Designing a minibinder against a yippee-like protein

A tyrosine sits on a helix of our target, Protein yippee-like from Brassicaceae, with two lysines and a glutamine close by. Loops carrying valine, phenylalanine and leucine make up much of the remaining site. The binder is a helical miniprotein of 78 residues.

Target sequence: MGESKTLPKYFYLISKKFVGASGAAFMFSQAMNVVVGPKIGRKLLTGSYVVEDVMCSKCGEKLGWKYVETFNLKQRYKEGMFVIEKLKLTKKY

Starting binder: QEFHNTEKEKVEVLIYQIEQIERVEKHGGEMSKREREVILLHAAEQLELLSKYFKSKKKRKIAKILLKFAEKELKELN

Predicted starting complex, target first:
Amino acid sequence: MGESKTLPKYFYLISKKFVGASGAAFMFSQAMNVVVGPKIGRKLLTGSYVVEDVMCSKCGEKLGWKYVETFNLKQRYKEGMFVIEKLKLTKKY
Amino acid sequence: QEFHNTEKEKVEVLIYQIEQIERVEKHGGEMSKREREVILLHAAEQLELLSKYFKSKKKRKIAKILLKFAEKELKELN
Repeated sequence: MGESKTLPKYFYLISKKFVGASGAAFMFSQAMNVVVGPKIGRKLLTGSYVVEDVMCSKCGEKLGWKYVETFNLKQRYKEGMFVIEKLKLTKKY
Repeated sequence: QEFHNTEKEKVEVLIYQIEQIERVEKHGGEMSKREREVILLHAAEQLELLSKYFKSKKKRKIAKILLKFAEKELKELN
């Protein structure tokens, strides 16, 4: 459908359950039809990160965050990944 | 930094990470090295958190055993 090509889409699910998330969230390696906010420092349970808030490109609704920088080699795999709140997903996973 | 997962939520994470490690072991031939590495790195991070934050001493010990297993798998992968 035409409207679905402008809605957020997420690819390559990495995790749908993890400790430290403030609510139910999924981690994906790729997202489309989103825009990101400014880079900000954020302290999470697993460490400090530089992140960008992630919003729907159509309506601006905040969906989650994107990891931009990590400061530990074990966490480097997260760079570029998207954490999206479960309640913001349009389909079940 | 606040840690507010209930003990039930922590058990759910433990089970999920066991399933993901098992998936790598049983179906790793169908995965790239990168996919296997990402799954194991995430599992190790989560198991380390569980080994620190489970209220039950027995559950902390289980998480530590699984963490060591995931770390061994990561070394053999690289």

Nothing here comes from a binding measurement; every structure and every effect is predicted. Each trial mutates the template, meaning the best binder so far, and is compared with it. Mutated residues always belong to the binder.

Problem: Does mutating Leu50 to Arg leave the binder's predicted affinity intact?

Solution: No, predicted affinity drops sharply. Leu50, on the second helix, rests against target Val19, and with arginine there the complex cannot be modelled reliably. A long, charged side chain is probably a poor partner for this greasy spot.

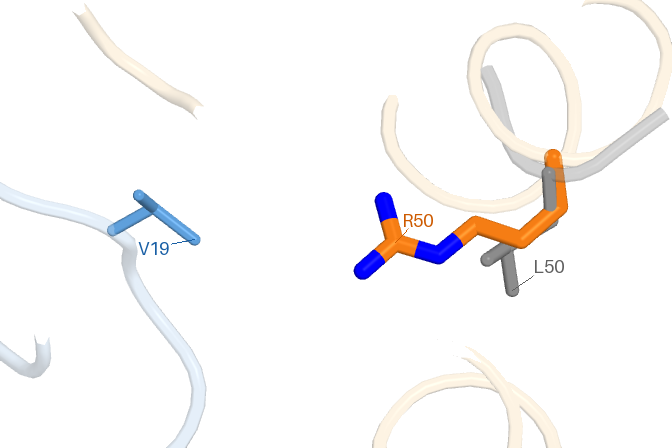
Leu50 to Arg beside target Val19, with the old side chain in gray, the new one in orange and target residues in blue. Each close-up shows one of several predicted models, with close polar atoms joined by dashes; the text counts only contacts that most of the models share.

Problem: Is Val38 to Trp, together with Leu41 to Gln, predicted to enhance affinity, reduce it or be neutral?

Solution: Strongly affinity-reducing, in the prediction. On the second helix, Val38 nestles against target Ile14, Tyr77 and Met81, while Leu41 lies on that same tyrosine. The variant has no dependable placement. Tryptophan may be too bulky, or glutamine too polar; the pair cannot tell us which.

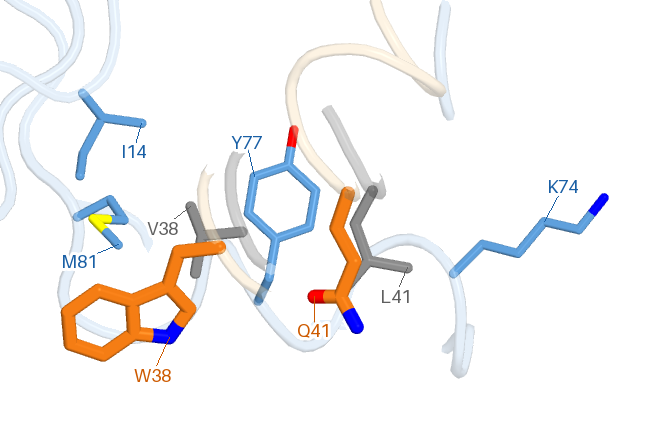
Val38 to Trp and Leu41 to Gln, with target Ile14, Tyr77 and Met81.

Problem: Is the variant with Glu12 to Ile and Gln46 to Arg modelled as tighter or looser than the template?

Solution: Much looser, as modelled, with no clear binding position. Glu12, on the first helix, forms a salt bridge with target Lys17, which isoleucine cannot do. Gln46, on the second, touches target Phe18 and Val19 and hydrogen-bonds to the valine's backbone. Arginine may be too long to fit there, but either mutation could be responsible.

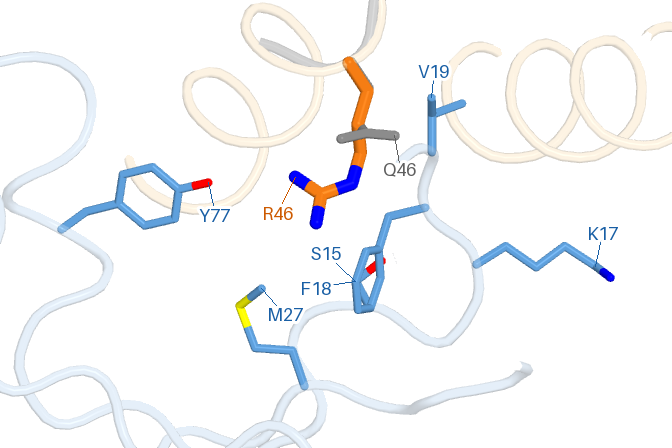
Gln46 to Arg near target Lys17, Phe18 and Val19.

Problem: Do Gln46 to Ile and Glu71 to Lys give better predicted affinity than the template has?

Solution: No, far poorer predicted affinity, and the bound arrangement is uncertain. Isoleucine's side chain cannot replace the hydrogen bond from Gln46 to the target backbone. Glu71, on the third helix, only grazes target Lys74, though a lysine there could repel it. Gln46 has more to lose, making it the likelier cause.

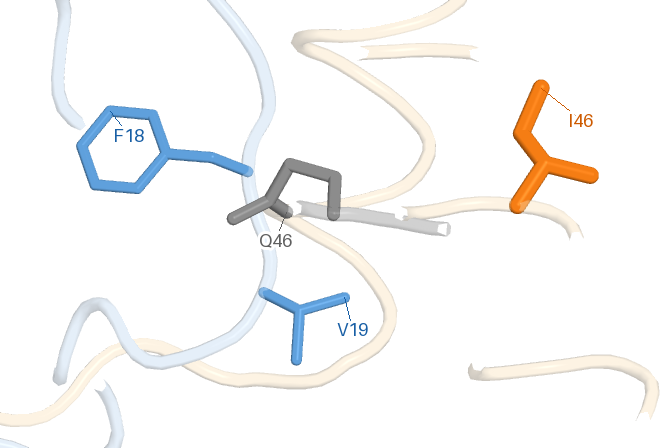
Gln46 to Ile beside target Phe18 and Val19.

Problem: Is computed affinity preserved by Gln1 to Arg with Glu45 to Met?

Solution: No, computed affinity falls steeply, and no trustworthy complex emerges. Gln1, at the binder's tip, has no lasting contact. Glu45, on the second helix, touches target Thr46, hydrogen-bonds to target Gln75 and forms a salt bridge with target Lys78. Uncharged methionine cannot supply that polar chemistry, which plausibly explains the loss.

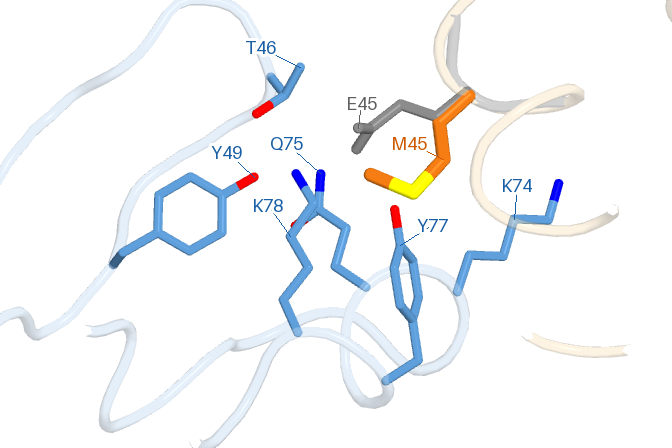
Glu45 to Met among target Thr46, Gln75 and Lys78.

Problem: How would you categorise the predicted effect on affinity of Gln1 to Met with His42 to Tyr?

Solution: Heavily affinity-reducing, by prediction. His42, on the second helix, fits among target Ser15, Phe18 and Tyr77, hydrogen-bonding to the serine and the tyrosine. The variant cannot be placed with any certainty. Since Gln1 has no stable partner, the suspicion falls on a longer ring disturbing those bonds.

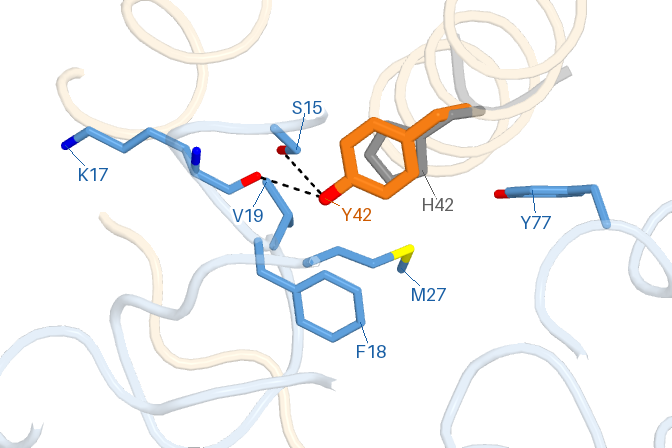
His42 to Tyr among target Ser15, Phe18 and Tyr77.

Problem: Relative to the template, is the Leu41 to Asp variant expected to bind more tightly or more loosely?

Solution: Far more loosely, the prediction says, and its position on the target is unresolved. Leucine covers the ring of target Tyr77. Aspartate is short and charged, so it probably gives up that hydrophobic contact, and nearby target Lys74 does not appear to compensate.

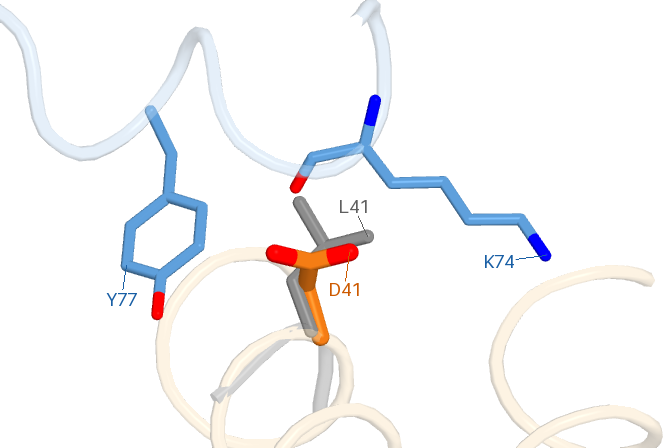
Leu41 to Asp near target Lys74 and Tyr77.

Problem: Does Leu41 to Phe give this binder better modelled affinity than the template has?

Solution: No, modelled affinity is about equal. Phenylalanine keeps the contact with target Tyr77 and also reaches target Lys74. Set beside aspartate, this suggests that the position needs a hydrophobic side chain, with little reward for extra size. The template keeps Leu41.

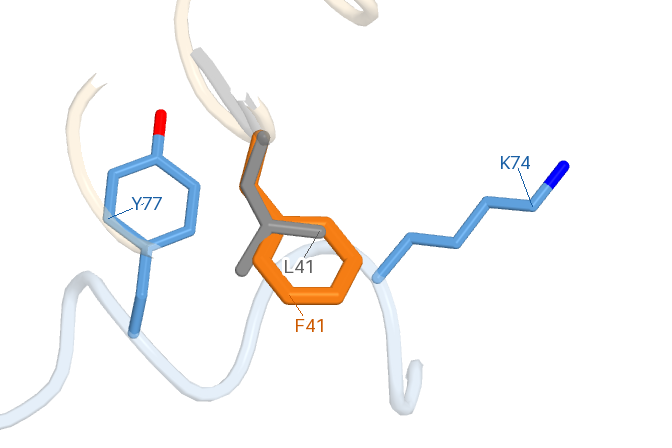
Leu41 to Phe near target Lys74 and Tyr77.

Problem: Does His42 to Trp leave predicted affinity intact?

Solution: No, predicted affinity drops, though less severely than with the earlier pair containing Tyr42. Again there is no reliable bound structure. Tryptophan has a single ring nitrogen and much more bulk, so it probably cannot link target Ser15 and Tyr77 as histidine does.

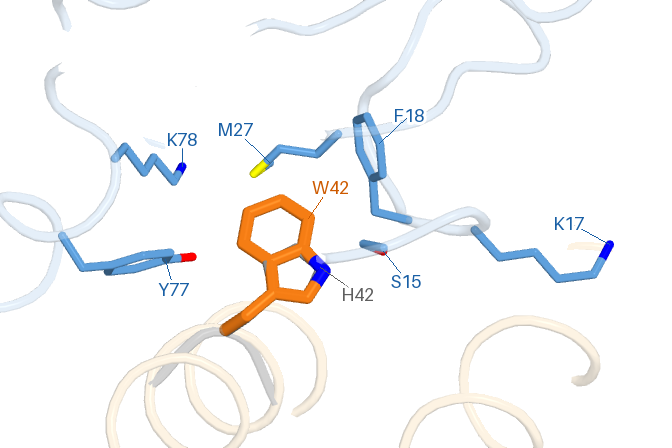
His42 to Trp among target Ser15, Phe18 and Tyr77.

Problem: Categorise the predicted effect of Leu49 to Gln with Tyr53 to Phe: affinity-enhancing, affinity-reducing or affinity-neutral.

Solution: Affinity-enhancing, as predicted, and both mutations enter the template. On the second helix, Gln49 keeps leucine's contacts with target Val19 and Thr46 but lets go of target Leu45, which Phe53 touches just as tyrosine did. Elsewhere, binder Gln17 gains a hydrogen bond to the backbone of target Lys17 and binder Glu45 gains one to target Tyr77, while binder Gln46 loses some contact with target Val19. The benefit may come from this resettling, and neither mutation can claim it alone.

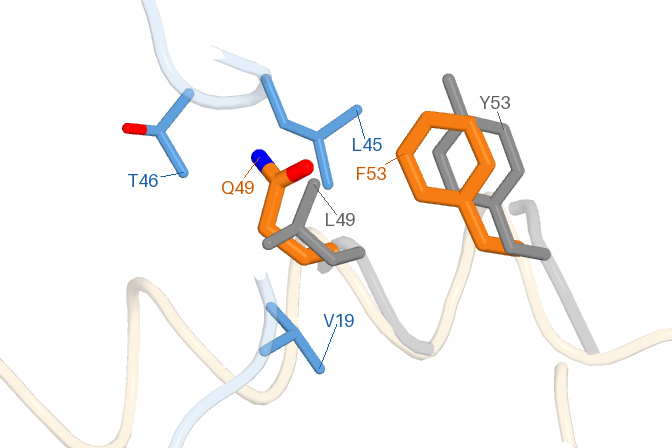
Leu49 to Gln and Tyr53 to Phe, with target Val19, Leu45 and Thr46.

Problem: Is the Glu45 to Lys variant computed to be tighter or looser than the new template?

Solution: Much looser by computation, with no settled way of docking. Glu45 now hydrogen-bonds to target Gln75 and Tyr77 as well as pairing with target Lys78. Reversing its charge probably turns that attraction into repulsion.

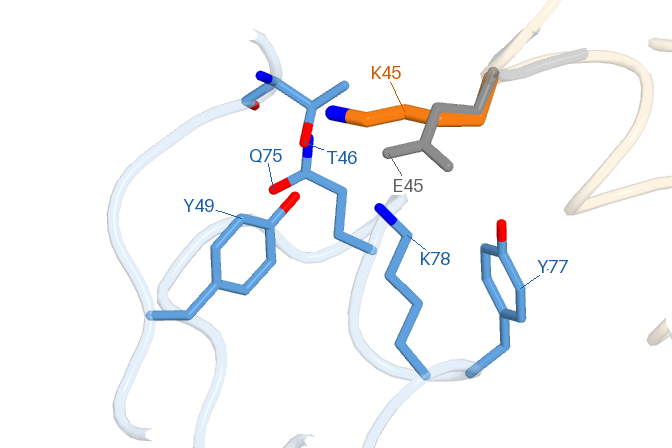
Glu45 to Lys near target Gln75, Tyr77 and Lys78.

Problem: Do Tyr16 to Asn and Glu35 to His improve on the template's predicted affinity?

Solution: No, predicted affinity is much poorer, and the complex is ill defined. Tyr16, on the first helix, lies along target Ser15, Lys16 and Lys17 and hydrogen-bonds to the backbone of target Lys16. Glu35, on the second, has no persistent contact. Asparagine is probably too small to cover the same stretch.

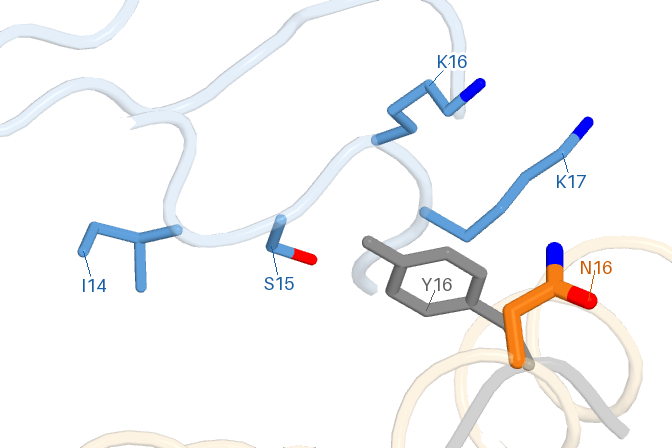
Tyr16 to Asn beside target Ser15, Lys16 and Lys17.

Problem: Does modelled affinity hold up under Tyr16 to Asn with Gln49 to Ile?

Solution: No, modelled affinity falls a long way. Asn16 touches only target Lys16, without the hydrogen bond, and Ile49 merely brushes target Val19 and Thr46. Binder Val13 loses target Phe18 and binder Gln17 loses its backbone bond, although binder His4 picks up target Ala21. Both mutated positions lose contact, so both may contribute.

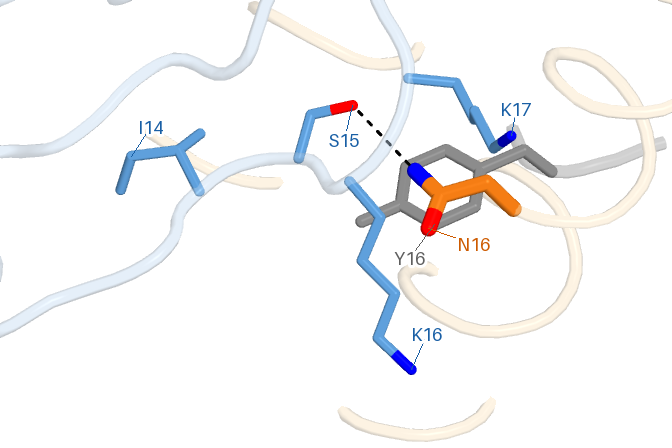
Tyr16 to Asn with the target stretch from Ile14 to Lys17.

Problem: Is Lys10 to Tyr predicted to be affinity-enhancing, affinity-reducing or affinity-neutral?

Solution: Strongly affinity-enhancing in the prediction, and Tyr10 joins the template. Lys10, on the first helix, has no regular partner, whereas the tyrosine ring settles against target Val19. Binder Glu2 also gains contacts with target Gly20 and Leu44 and a hydrogen bond to the backbone of target Leu45. Binder Asn5 and Val13 give up target Val19, and binder Val38 gives up target Met81. The ring probably covers the valine better and helps seat the binder's opening loop.

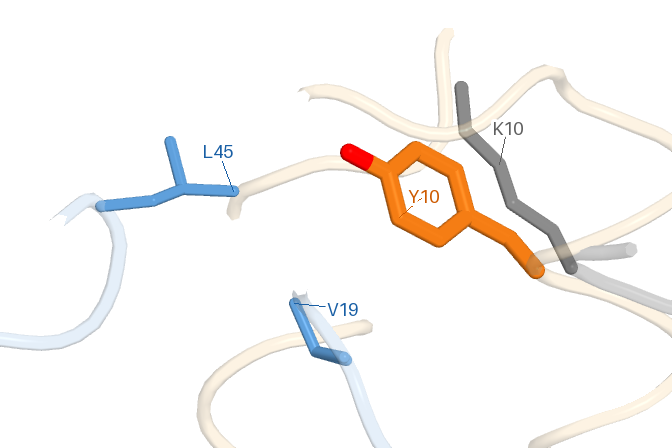
Lys10 to Tyr near target Val19 and Leu45.

Problem: Compared with this template, is the Glu45 to Asn variant predicted to be tighter or looser?

Solution: Far looser, by prediction. Asparagine keeps the hydrogen bond to target Gln75 but loses target Tyr77 and the salt bridge to target Lys78. Other contacts slip too, including binder His42 against target Phe18. Polarity alone seems insufficient; glutamate's reach and charge probably matter.

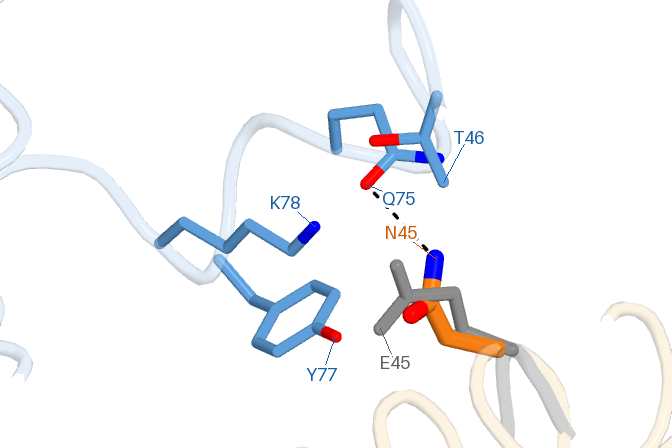
Glu45 to Asn near target Gln75, Tyr77 and Lys78.

Problem: Do Val13 to Leu and Glu48 to Asp give better computed affinity than the template has?

Solution: No, much poorer computed affinity. On the first helix, Leu13 keeps target Phe18 but loses target Lys17. On the second, the shorter Asp48 lacks the salt bridge that Glu48 makes with target Lys74. Binder Glu12 loses its salt bridge too, and binder Tyr16 and Gln17 each shed a contact. Even conservative swaps can apparently upset the fit, though their shares are unknown.

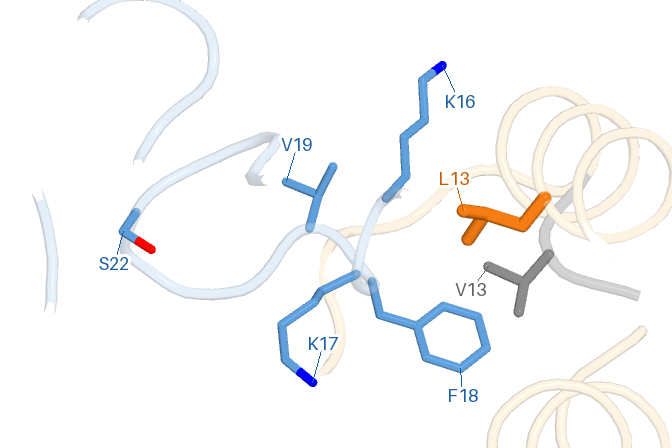
Val13 to Leu beside target Lys17 and Phe18.

Problem: Do Tyr16 to Thr and Glu45 to Gln leave the expected affinity intact?

Solution: No, expected affinity plunges, and the binder finds no convincing position. Threonine lacks the broad ring that lies along target Ser15 to Lys17. Glutamine has glutamate's length but no charge to pair with target Lys78. Either loss would fit the earlier trials.

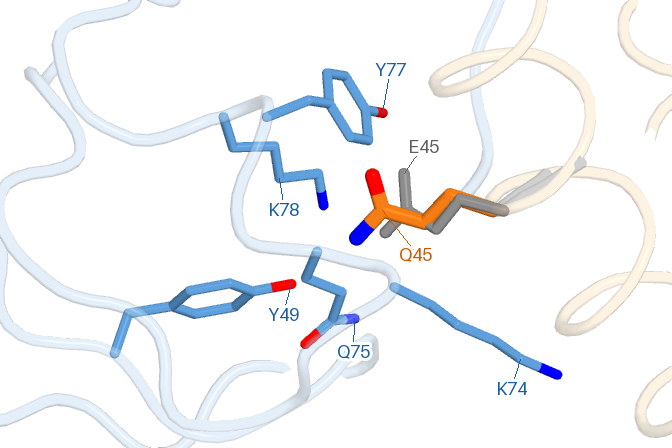
Glu45 to Gln near target Gln75, Tyr77 and Lys78.

Problem: Which category fits the predicted effect of Asn5 to Asp: enhancing, reducing or neutral?

Solution: Sharply affinity-reducing, as modelled. In the opening loop, Asp5 keeps asparagine's hydrogen bond to the backbone of target Gly20, so the local contact does not explain the result. Binder Glu2, however, loses its contacts with target Gly20 and Leu44 and its bond to the backbone of target Leu45. The added negative charge may shift the loop.

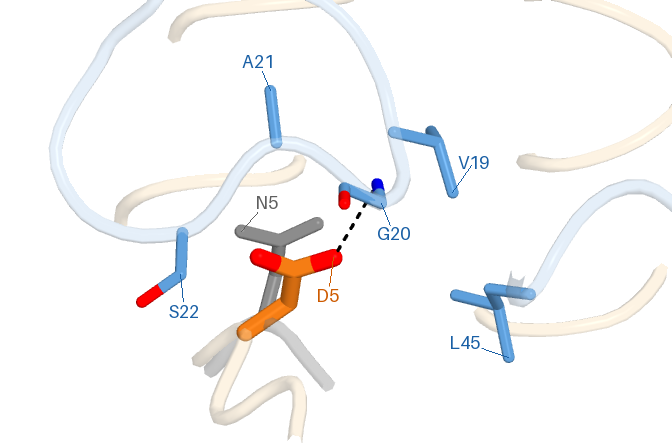
Asn5 to Asp near target Val19, Gly20 and Leu45.

Problem: Is the variant with His4 to Met and Val38 to Trp modelled as tighter or looser than the template?

Solution: Much looser in the model, with no credible bound arrangement. His4, in the opening loop, leans on target Leu45, and Val38 on target Ile14. Both variants containing Trp38 fare badly, which suggests crowding, although that mutation is never tested alone.

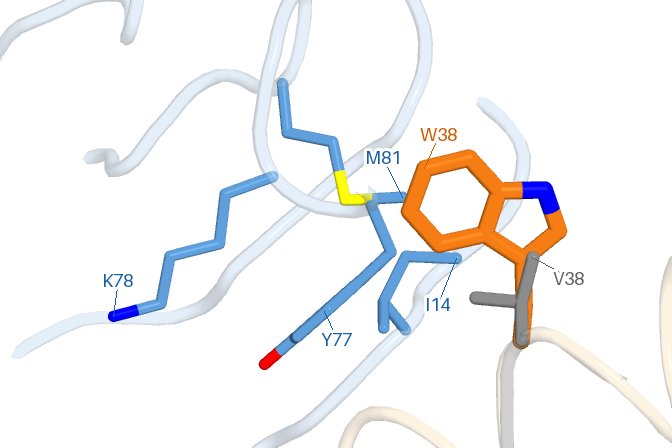
Val38 to Trp near target Ile14, Tyr77 and Met81.

The best design overall carries Lys10 to Tyr, Leu49 to Gln and Tyr53 to Phe. It is predicted to bind far better than the starting binder, and its interface is modelled with confidence.

Final binder: QEFHNTEKEYVEVLIYQIEQIERVEKHGGEMSKREREVILLHAAEQLEQLSKFFKSKKKRKIAKILLKFAEKELKELN

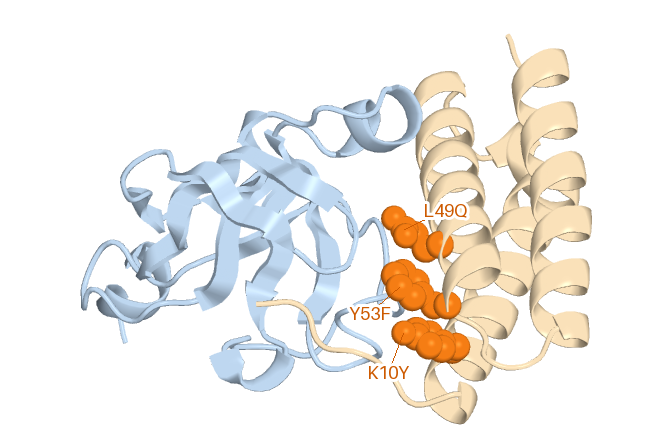
The whole final complex, with the target in pale blue, the binder in pale orange and side chains that differ from the start as orange spheres.

So what does this target want? The predictions favor hydrophobic cover for target Val19, supplied by binder Tyr10, Leu50 and Phe53, with Gln49 alongside bonding to the backbone of target Thr46. Around target Tyr77 they favor leucine or phenylalanine at binder position 41, a compact histidine at 42 and a glutamate at 45 that reaches target Lys78.

With less certainty, since the evidence comes from paired mutations, they favor keeping binder Tyr16 and Gln46 for their bonds to the target backbone, small valines at 13 and 38, and glutamates at 12 and 48 facing target Lys17 and Lys74. In the opening loop they favor neutral Asn5, with binder Glu2 lying against target Leu44 to Thr46. They disfavor charge at binder positions 41 and 50, larger rings at 42, and any of the tested replacements for the acid at 45.